# Substitutions in an antibody Fv against a helix-turn-helix domain protein

The target was a helix-turn-helix domain protein from *Aeoliella mucimassa*: MTVPVSRRLLLSREEAAKQLGIGIRTLDAHIKLGNIAHVPMGRLIKLHPQELQRVADEGLPILCPSR

The starting binder was an antibody Fv: VH: QVQLKESGPGLVAPSQSLSITCTVSGFSDDDQFDSWIRQPPGKGLEWLGVIYDARNKDYNSAFLSRLSISKDNSKSQVFLKMNSLQTDDTAIYYCVRVETVEFLVWGAGTTVTVSS VL: DVLMTQTPLSLPVSLGDQASISCRSSQSVVNSKGNNYLEWYLQKPGQSPQLLIYKASNRFSGVPDRFSGSGSGTDFTLKINRVEAEDLGLYYCFQPLKRPATFGGGTKLEIK

Folding the sequences together gives this model.
């Protein structure tokens, strides 16, 4: 467990995948398809906790094109 | 461009198992999802399941006890296995791929007839 | 399971007519971001299905602009402004969000 600092506003890809109970490659594929919203921060990709909650509540599509 | 082709047994006896191979030709990216969908004669389409990788799969609950989906990326193949076939499992079976670049491709389908 | 109900089951038209096909889902297929996860497919005789519309109203690449999708929540419509011979076949709505993913029963677009 990392030492807590001030409240984090964003989650890493690894943290997000762990919270959703899916593999990181699966998370990345859904991000690329636009099924999970992300926040670009330079070369890093971060995720809002509320997006994870939305995904947990609503589920993810299977046969839906990105755009 | 990416093409999918299903290859199956054609005719299968009741209570036996079905195995279908979907072969993907053309190069696609590494981030793809593959589904199996079937269409009984004169009826609509029925989603069977999806595979992301060996550890991430979802099945239609109606088939959960007898359906297995797998894939072998080194051979560019996706597999469907269904046990305990009955005559109402007669259908055209399709594989379908969603990719992050070329986002959705259907195979041509393969007909499976379950009959004595 | 989400039941997808299409009407009509058969839609006879003359070429050049406007056609309208309805799809109703038994549960909402919209997420909190307003994405309506509803797709329309056309299956021409002897072919596999082809995607026309995704997320209720977005035309897939290469689909003519005479096809349009609308609706939200549980009620969706596909319209074909001027039917051409190549548009004849079976139309299916599909929800890809809720497990199991489910298709409507189909609508046959055919010549009068």
């Amino acid at each position: 467990m990392t030492v807590p600092v001030s409240r984090r506003l964003l989650l890493s890809r690894e943290e997000a995948a762990k919270q959703l109970g899916i593999g990181i490659r699966t998370l990345d594929a859904h991000i690329k398809l636009g099924n999970i919203a992300h926040v670009p921060m330079g070369r890093l990709i971060k995720l809002h906790p509320q997006e994870l909650q939305r995904v947990a509540d609503e589920g993810l599509p299977i046969l839906c094109p990105s755009r | 461009q990416v093409q999918l082709k299903e290859s199956g047994p054609g005719l299968v006896a009741p209570s036996q198992s079905l195995s279908i191979t979907c072969t993907v030709s053309g190069f696609s990216d590494d981030d793809q999802f593959d589904s199996w969908i079937r269409q009984p004669p004169g009826k609509g389409l029925e989603w069977l399941g999806v595979i992301y990788d060996a550890r991430n799969k979802d099945y239609n609950s109606a088939f959960l006890s007898r359906l297995s989906i797998s894939k072998d990326n080194s051979k560019s193949q996706v597999f469907l296995k269904m046990n305990s076939l009955q005559t109402d499992d007669t259908a055209i079976y399709y594989c379908v791929r969603v990719e992050t670049v070329e986002f959705l491709v259907w195979g041509a389908g393969t007909t499976v007839t379950v009959s004595s | 399971d989400v039941l997808m109900t299409q009407t009509p089951l058969s839609l006879p038209v003359s070429l050049g007519d406007q056609a309208s096909i309805s799809c109703r889902s038994s549960q909402s297929v919209v997420n909190s971001k307003g994405n309506n996860y509803l797709e329309w497919y056309l299956q021409k005789p002897g072919q596999s299905p082809q995607l026309l519309i995704y997320k209720a109203s977005n035309r897939f690449s290469g689909v003519p602009d005479r096809f349009s999708g609308s609706g939200s929540g549980t009620d969706f419509t596909l319209k074909i402004n001027r039917v051409e011979a190549e548009d004849l076949g079976l139309y299916y709505c599909f929800q890809p969000l809720k497990r199991p993913a489910t298709f409507g029963g189909g609508t046959k677009l055919e010549i009068k």

The site took in a helical patch around target Arg25 to Leu33, a helical stretch from Glu51 to Glu58, and the tail from Gly59 to Arg67. Binder residues carry H: for the heavy chain or L: for the light chain, and are numbered sequentially along each chain. Residues without a prefix belong to the target.

All structures and binding effects here were computed, and none was measured. Each mutant was made from the running best and compared with it.

## The binder's CDR loops

The mutant H:p.Ser35Trp/L:p.Lys33Trp/L:p.Arg59Gln/L:p.Arg99Leu was predicted to destabilize the complex. It added two bulky rings and removed a positive charge from each light-chain loop. Neither it nor the starting Fv could be placed reliably on the target, so contacts could not explain the result.

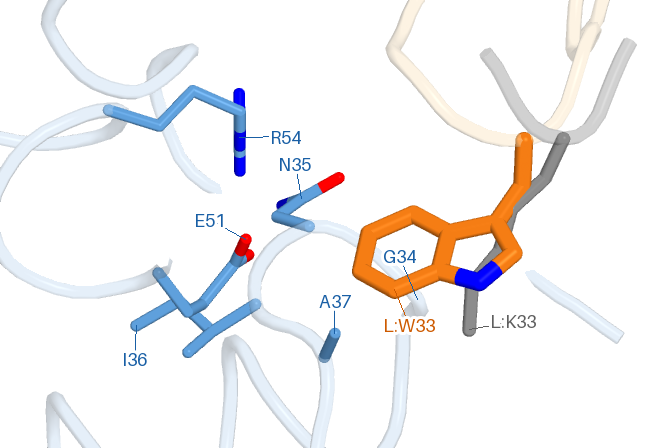
L:p.Lys33Trp with target Asn35, Glu51 and Arg54, the old binder laid onto the new pose, with the old side chain gray, the new one orange and target residues blue. In every panel, a dashed line is a polar contact in that particular model; a bond that most other predictions lack is treated as absent in the text.

For H:p.Asp30Leu/L:p.Asn31Tyr/L:p.Phe94Ile/L:p.Ala101Gly, the prediction was a less stable complex. CDR-H1 and CDR-L1 became more hydrophobic while two CDR-L3 side chains shrank. The binding mode remained uncertain, and the substitutions were dropped.

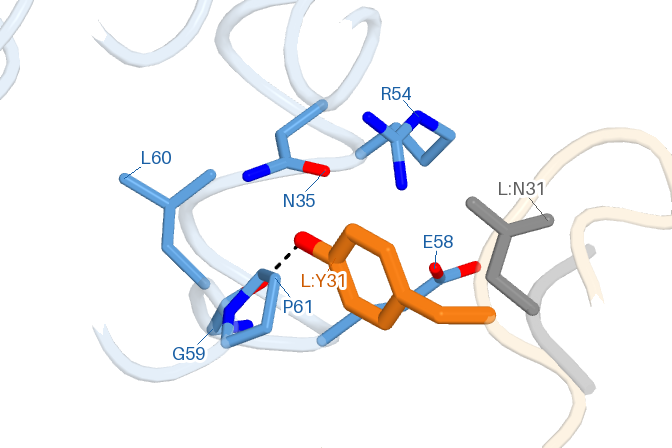
L:p.Asn31Tyr with target Arg54, Glu58 and Pro61, the old binder laid onto the new pose.

Combining H:p.Ser35Leu/H:p.Phe103Leu/L:p.Asn31Leu/L:p.Asn58Arg was predicted to destabilize the complex. Leucine generally helps where it can be buried against a matching surface, but no dependable pose showed whether these leucines found one.

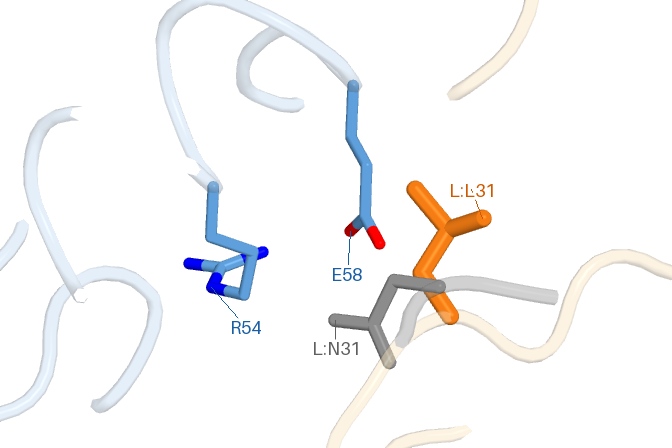
L:p.Asn31Leu with target Arg54 and Glu58.

With H:p.Tyr52Asp/H:p.Asn56Tyr/L:p.Ser32Gly/L:p.Leu97Met, predicted stability was about unchanged. CDR-H2 gained an acid and had its tyrosine at a new position, yet the Fv still had no well-defined place on the target. The starting design remained the running best.

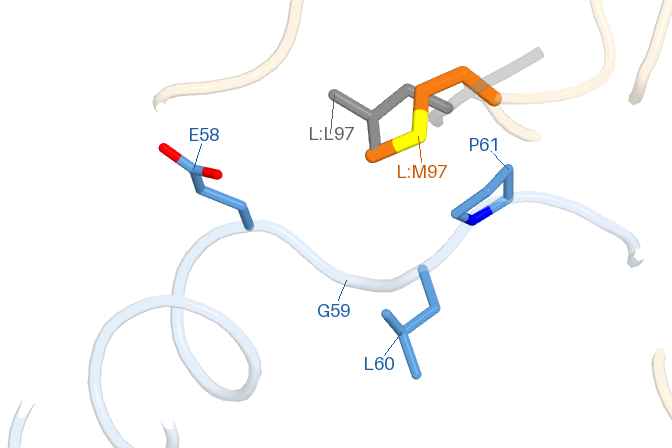
L:p.Leu97Met with target Glu58, Gly59, Leu60 and Pro61.

The set H:p.Phe103Leu/L:p.Tyr37Gly/L:p.Glu39Gln/L:p.Lys98Arg was predicted to destabilize the complex and was discarded. It removed two aromatic rings and a negative charge, but the pose was too uncertain to tie the loss to any of them.

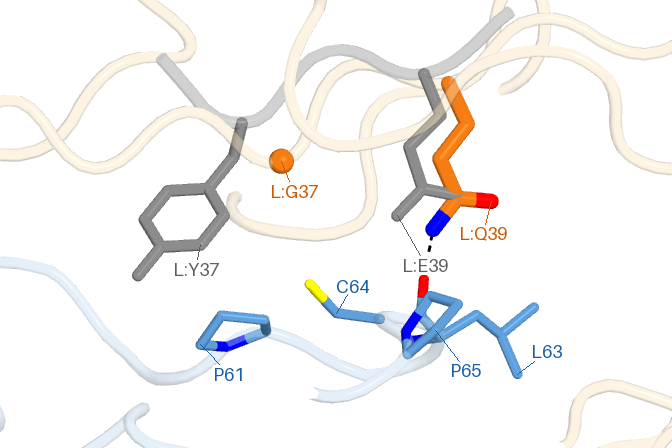
L:p.Tyr37Gly/L:p.Glu39Gln with target Pro61, Leu63, Cys64 and Pro65.

## The helical patch and the tail

The mutant H:p.Asn56Asp/H:p.Glu102Asn/H:p.Leu104Gln was predicted to stabilize the complex and became the running best. The model now showed a defined interface. H:Asp56, in CDR-H2, lay against target Ile22 and hydrogen-bonded to Thr26 and the backbone of Gly23. These residues sat around the start of a helix, where exposed backbone NH groups often suit a short carboxylate.

In CDR-H3, H:Asn102 touched target Ser66 and Arg67 and hydrogen-bonded to the Arg67 backbone, while H:Gln104 bonded to the backbone of Leu63. Polar anchors on two separate parts of the target may have settled the pose, although no one substitution could take the credit.

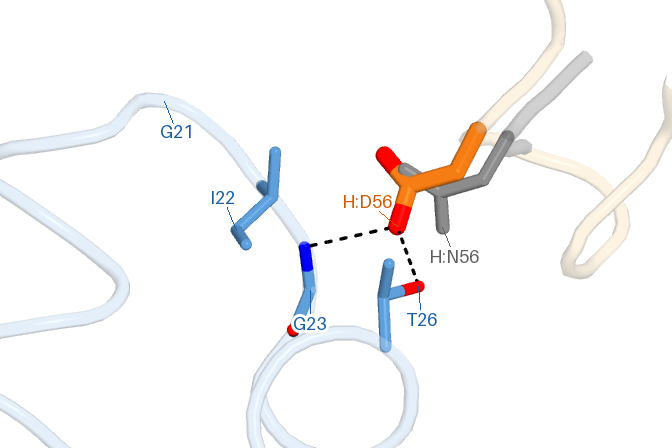
H:p.Asn56Asp with target Gly21, Ile22, Gly23 and Thr26.

Introducing L:p.Tyr37Trp/L:p.Tyr54Pro/L:p.Ala101Asn was predicted to destabilize the complex greatly. All three original residues had lined the target's tail: L:Tyr37 against Pro61 and Cys64, the framework residue L:Tyr54 against Pro65, and L:Ala101 against Ile62. The mutant lost its defined pose. A larger ring, a proline in the framework or a polar amide beside isoleucine could each have spoiled the fit.

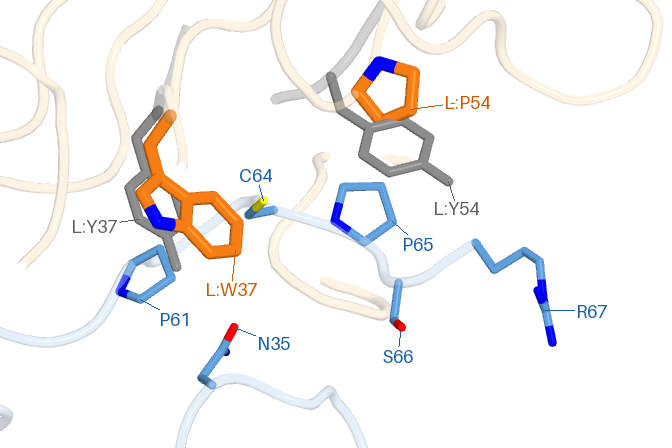
L:p.Tyr37Trp/L:p.Tyr54Pro with target Pro61, Cys64 and Pro65, the mutant laid onto the earlier design's pose.

In CDR-H1, H:p.Asp30Tyr/H:p.Phe33Tyr/H:p.Ser35Asp brought a large predicted destabilization. H:Asp30 had formed a salt bridge with target Arg25, H:Phe33 had covered Ala29, His30 and Leu33, and H:Ser35 had grazed Ile62 and Leu63. The mutant could not be placed with confidence. Plausibly, it paid for giving up a charge pair while bringing a hydroxyl and a carboxylate toward largely nonpolar surfaces.

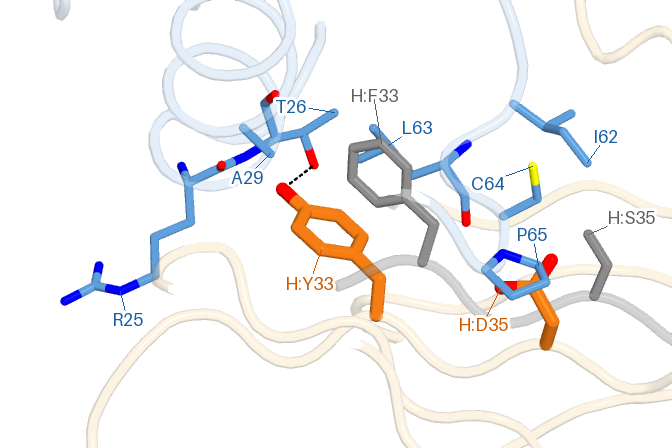
H:p.Phe33Tyr/H:p.Ser35Asp with target Thr26, Ala29, Ile62 and Leu63.

The pair H:p.Val98Leu/L:p.Tyr37Phe was predicted to stabilize the complex greatly, and both substitutions were carried forward. In CDR-H3, H:Val98 had reached only target Leu63. The longer leucine also met Leu33, Cys64 and Pro65, spanning the helical patch and the tail. L:Phe37 kept the tyrosine's contacts with Pro61 and Cys64, so these did not require the hydroxyl.

Elsewhere, H:Phe33 gained target Thr26, H:Ser35 settled against Leu63, and H:Tyr52 exchanged His30 for Arg25. The contacts suggested that leucine filled a hydrophobic gap, but neither substitution was tested alone.

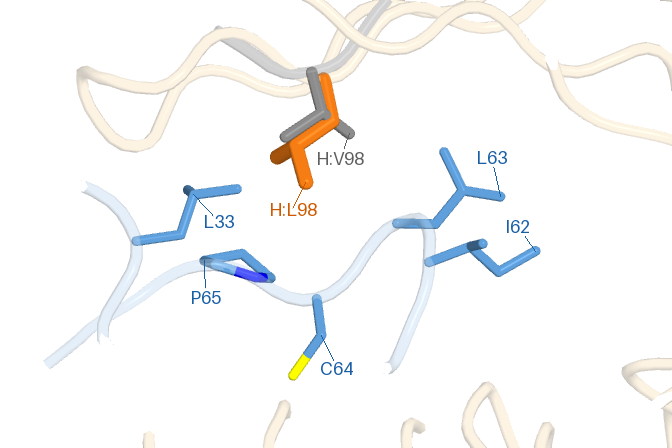
H:p.Val98Leu with target Leu33, Leu63, Cys64 and Pro65.

## The light chain along the tail

With H:p.Asp31Ser/L:p.Tyr54Phe/L:p.Pro96Asp, the complex was predicted to be far less stable. H:Asp31 had made a salt bridge with target Lys32, whereas serine only touched Ala29. L:Phe54 kept Pro65 and added Cys64 and Arg67, but lost the tyrosine's hydrogen bond to the Ser66 backbone.

In CDR-L3, L:Pro96 had rested on target Pro61 and Ile62, with a main-chain hydrogen bond to Ile62. Aspartate kept that packing and bonded to the backbone of Ile62, Leu63 and Cys64. However, the newly acquired contacts of H:Phe33, H:Ser35 and H:Tyr52 disappeared. Extra hydrogen bonds did not rescue this mutant, perhaps partly because burying a carboxylate among nonpolar residues is costly.

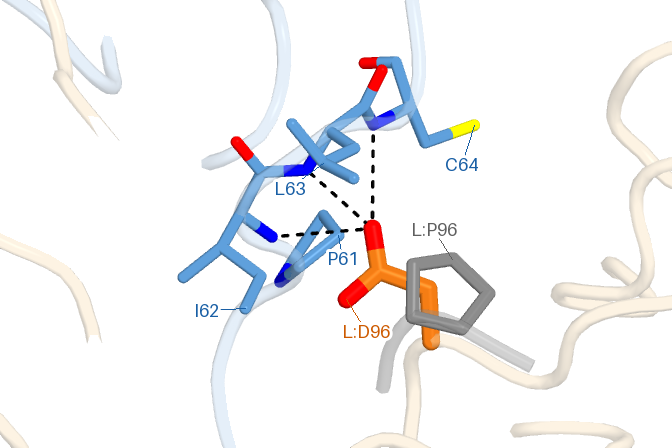
L:p.Pro96Asp with target Pro61, Ile62, Leu63 and Cys64.

The set H:p.Gln32Ala/H:p.Val101Asn/H:p.Phe103Lys/L:p.Phe60Tyr was predicted to stabilize the complex and became the running best. None of the three heavy-chain positions touched the target consistently, before or after, and L:Tyr60 in CDR-L2 lay on target Pro65 as the phenylalanine had.

The contact changes came at other residues. L:Glu39 gained target Cys64, L:Asn58 let go of Arg67, and L:Tyr54 took up contact with Arg67, moving its hydrogen bond from the backbone of Ser66 to that of Arg67. These shifts did not clearly explain the gain.

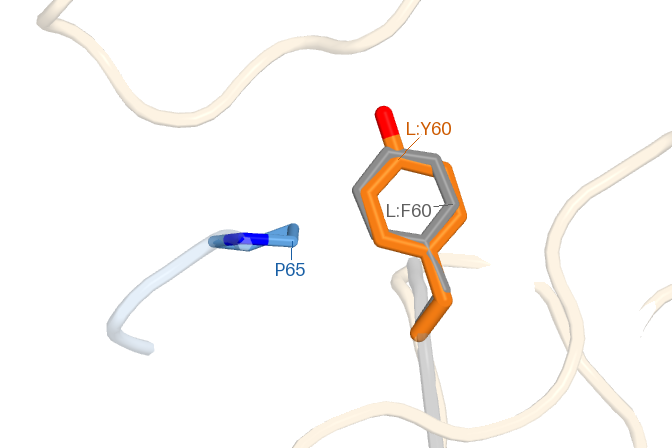
L:p.Phe60Tyr with target Pro65.

For H:p.Arg55Gln/L:p.Asn31Gln/L:p.Tyr54Phe/L:p.Arg99Asn, a large destabilization was predicted. Neither H:Arg55 nor its replacement made lasting contact. L:Gln31 formed hydrogen bonds to target Arg54 and the backbone of Glu58 and Gly59, a region that asparagine had only brushed.

Against that, L:Phe54 kept its packing but lost the bond to the Arg67 backbone, and L:Asn99 lost the arginine's bond to the Leu60 backbone. H:Phe33 and H:Tyr52 also shed contacts with the helical patch, although H:Asp31 gained a salt bridge to Arg25. The bonds to the tail's backbone may have been worth more than the new ones.

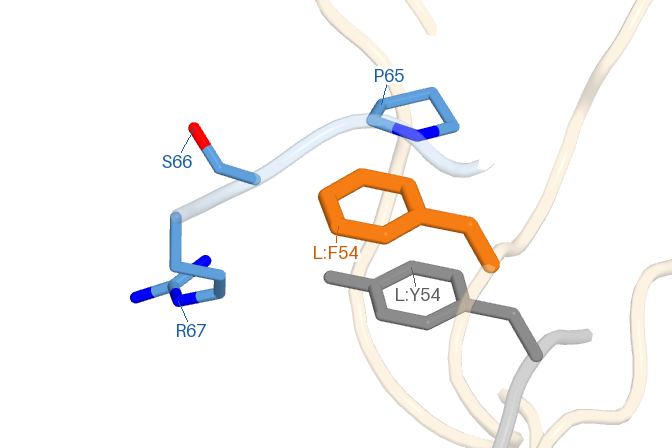
L:p.Tyr54Phe with target Pro65, Ser66 and Arg67.

## The helices and the polar edges of the site

Combining H:p.Phe33Leu/H:p.Asp56Leu/L:p.Tyr54Ser was predicted to destabilize the complex severely, and no reliable pose remained. It removed one ring from target Thr26, Ala29, His30 and Leu33, and another from Pro65 to Arg67. H:Leu56 resembled aspartate in shape, but its side chain could not supply the hydrogen bonds to Gly23 and Thr26. Any of these losses could have mattered.

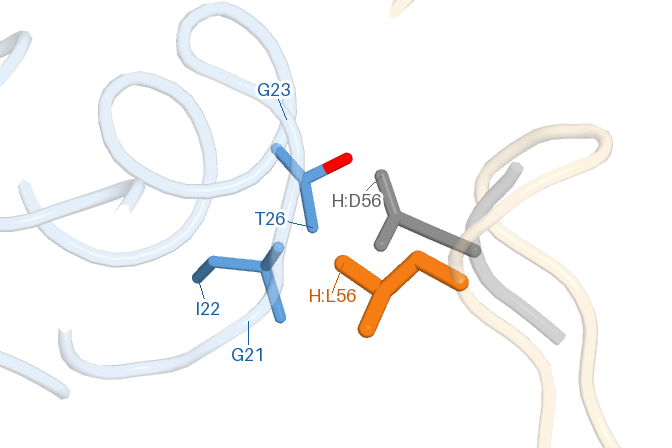
H:p.Asp56Leu with target Ile22, Gly23 and Thr26, the mutant laid onto the earlier design's pose.

The mutant H:p.Asp56Met/H:p.Val96Asp/L:p.Asn31Ser gave a much less stable predicted complex, with no trustworthy placement. Methionine likewise lacked the carboxylate that had engaged target Gly23 and Thr26, while H:Asp96 put a charge where valine had met Leu63. Because L:Asn31 had only skimmed Arg54 and Glu58, the heavy-chain substitutions seemed the likelier causes.

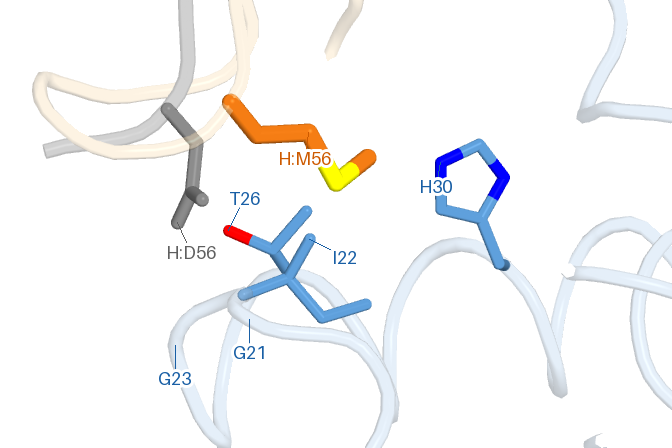
H:p.Asp56Met with target Ile22, Gly23, Thr26 and His30, the mutant laid onto the earlier design's pose.

Introducing H:p.Asp31Gln/H:p.Asp53Ser/H:p.Thr100Asp was predicted to destabilize the complex strongly. H:Gln31 touched target Arg25 instead of pairing with Lys32, and H:Ser53 stayed as marginal to Thr26 as aspartate had been. H:Asp100 made its own salt bridge with Lys32 but gave up the threonine's packing against Ala29 and Leu33. H:Phe33 and H:Tyr52 lost contacts too. Relocating the salt bridge apparently did not make up for a looser fit on the helix.

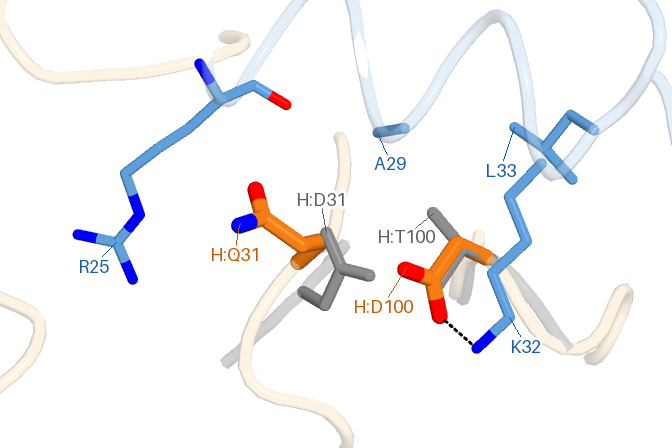
H:p.Asp31Gln/H:p.Thr100Asp with target Arg25, Ala29, Lys32 and Leu33.

With H:p.Asn102Tyr/L:p.Ser32Tyr/L:p.Tyr54Glu, predicted stability fell steeply and the pose became uncertain. In the running best, H:Asn102 had touched target Pro65 and hydrogen-bonded to Ser66, while L:Ser32 had bonded to Glu58 through both backbone and side chain. Tyrosines may have crowded these close polar contacts, and L:Glu54 had no ring to lay against the tail.

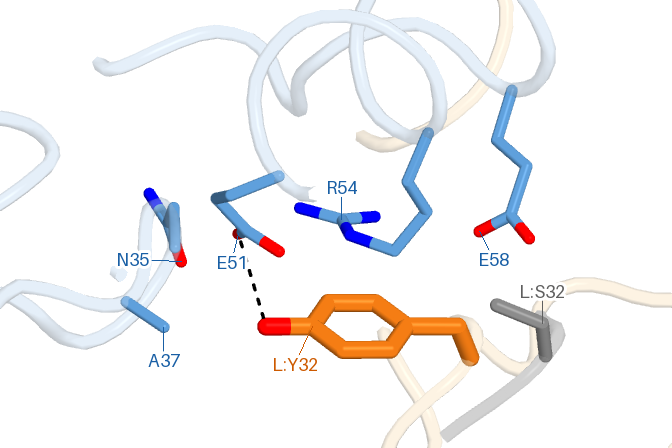
L:p.Ser32Tyr with target Glu51, Arg54 and Glu58.

## The interface as a whole

The overall best design was: VH: QVQLKESGPGLVAPSQSLSITCTVSGFSDDDAFDSWIRQPPGKGLEWLGVIYDARDKDYNSAFLSRLSISKDNSKSQVFLKMNSLQTDDTAIYYCVRLETNNKQVWGAGTTVTVSS VL: DVLMTQTPLSLPVSLGDQASISCRSSQSVVNSKGNNFLEWYLQKPGQSPQLLIYKASNRYSGVPDRFSGSGSGTDFTLKINRVEAEDLGLYYCFQPLKRPATFGGGTKLEIK

It carried H:p.Gln32Ala/H:p.Asn56Asp/H:p.Val98Leu/H:p.Val101Asn/H:p.Glu102Asn/H:p.Phe103Lys/H:p.Leu104Gln/L:p.Tyr37Phe/L:p.Phe60Tyr. Its complex was predicted to be far more stable than the starting one, with a confidently modelled interface.

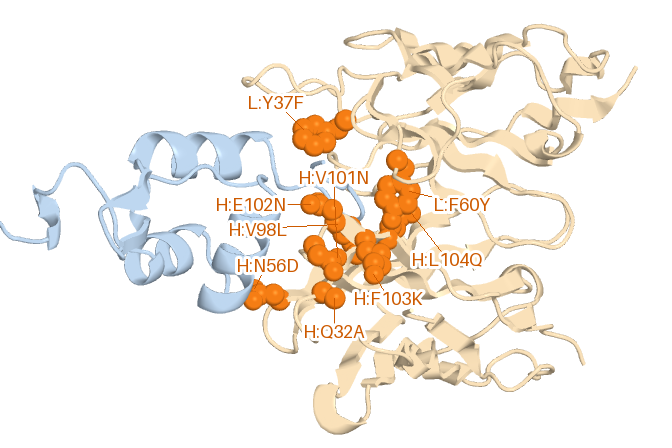
The whole final complex, with the target pale blue, the binder pale orange and side chains that differ from the start as orange spheres.

Because substitutions always came in groups, the preferences at single positions remained inferences. The predictions favored a largely nonpolar lining for target Pro61 to Pro65, built from H:Trp47, H:Val50, H:Val96, L:Phe37, L:Tyr60, L:Phe94, L:Pro96 and L:Ala101. They also favored an aliphatic side chain long enough to reach both Leu33 and the tail, as H:Leu98 did, with H:Phe33, H:Tyr52 and H:Thr100 covering the helical patch.

Around that core, the favored polar residues each had a partner on the target: H:Asp56 with Gly23 and Thr26, H:Asp31 with Lys32, and the small L:Ser32 with Glu58. H:Asn102, H:Gln104, L:Arg99 and L:Tyr54 held the tail's backbone. Every mutant that replaced L:Tyr54, even with phenylalanine, fared far worse, which suggested keeping both its ring and its hydroxyl.

The predictions disfavored combinations that put acids beside target Ile62 and Leu63, replaced H:Asp56 with a hydrophobic side chain, enlarged H:Asn102 and L:Ser32, or gained polar contacts at the expense of packing on the helix.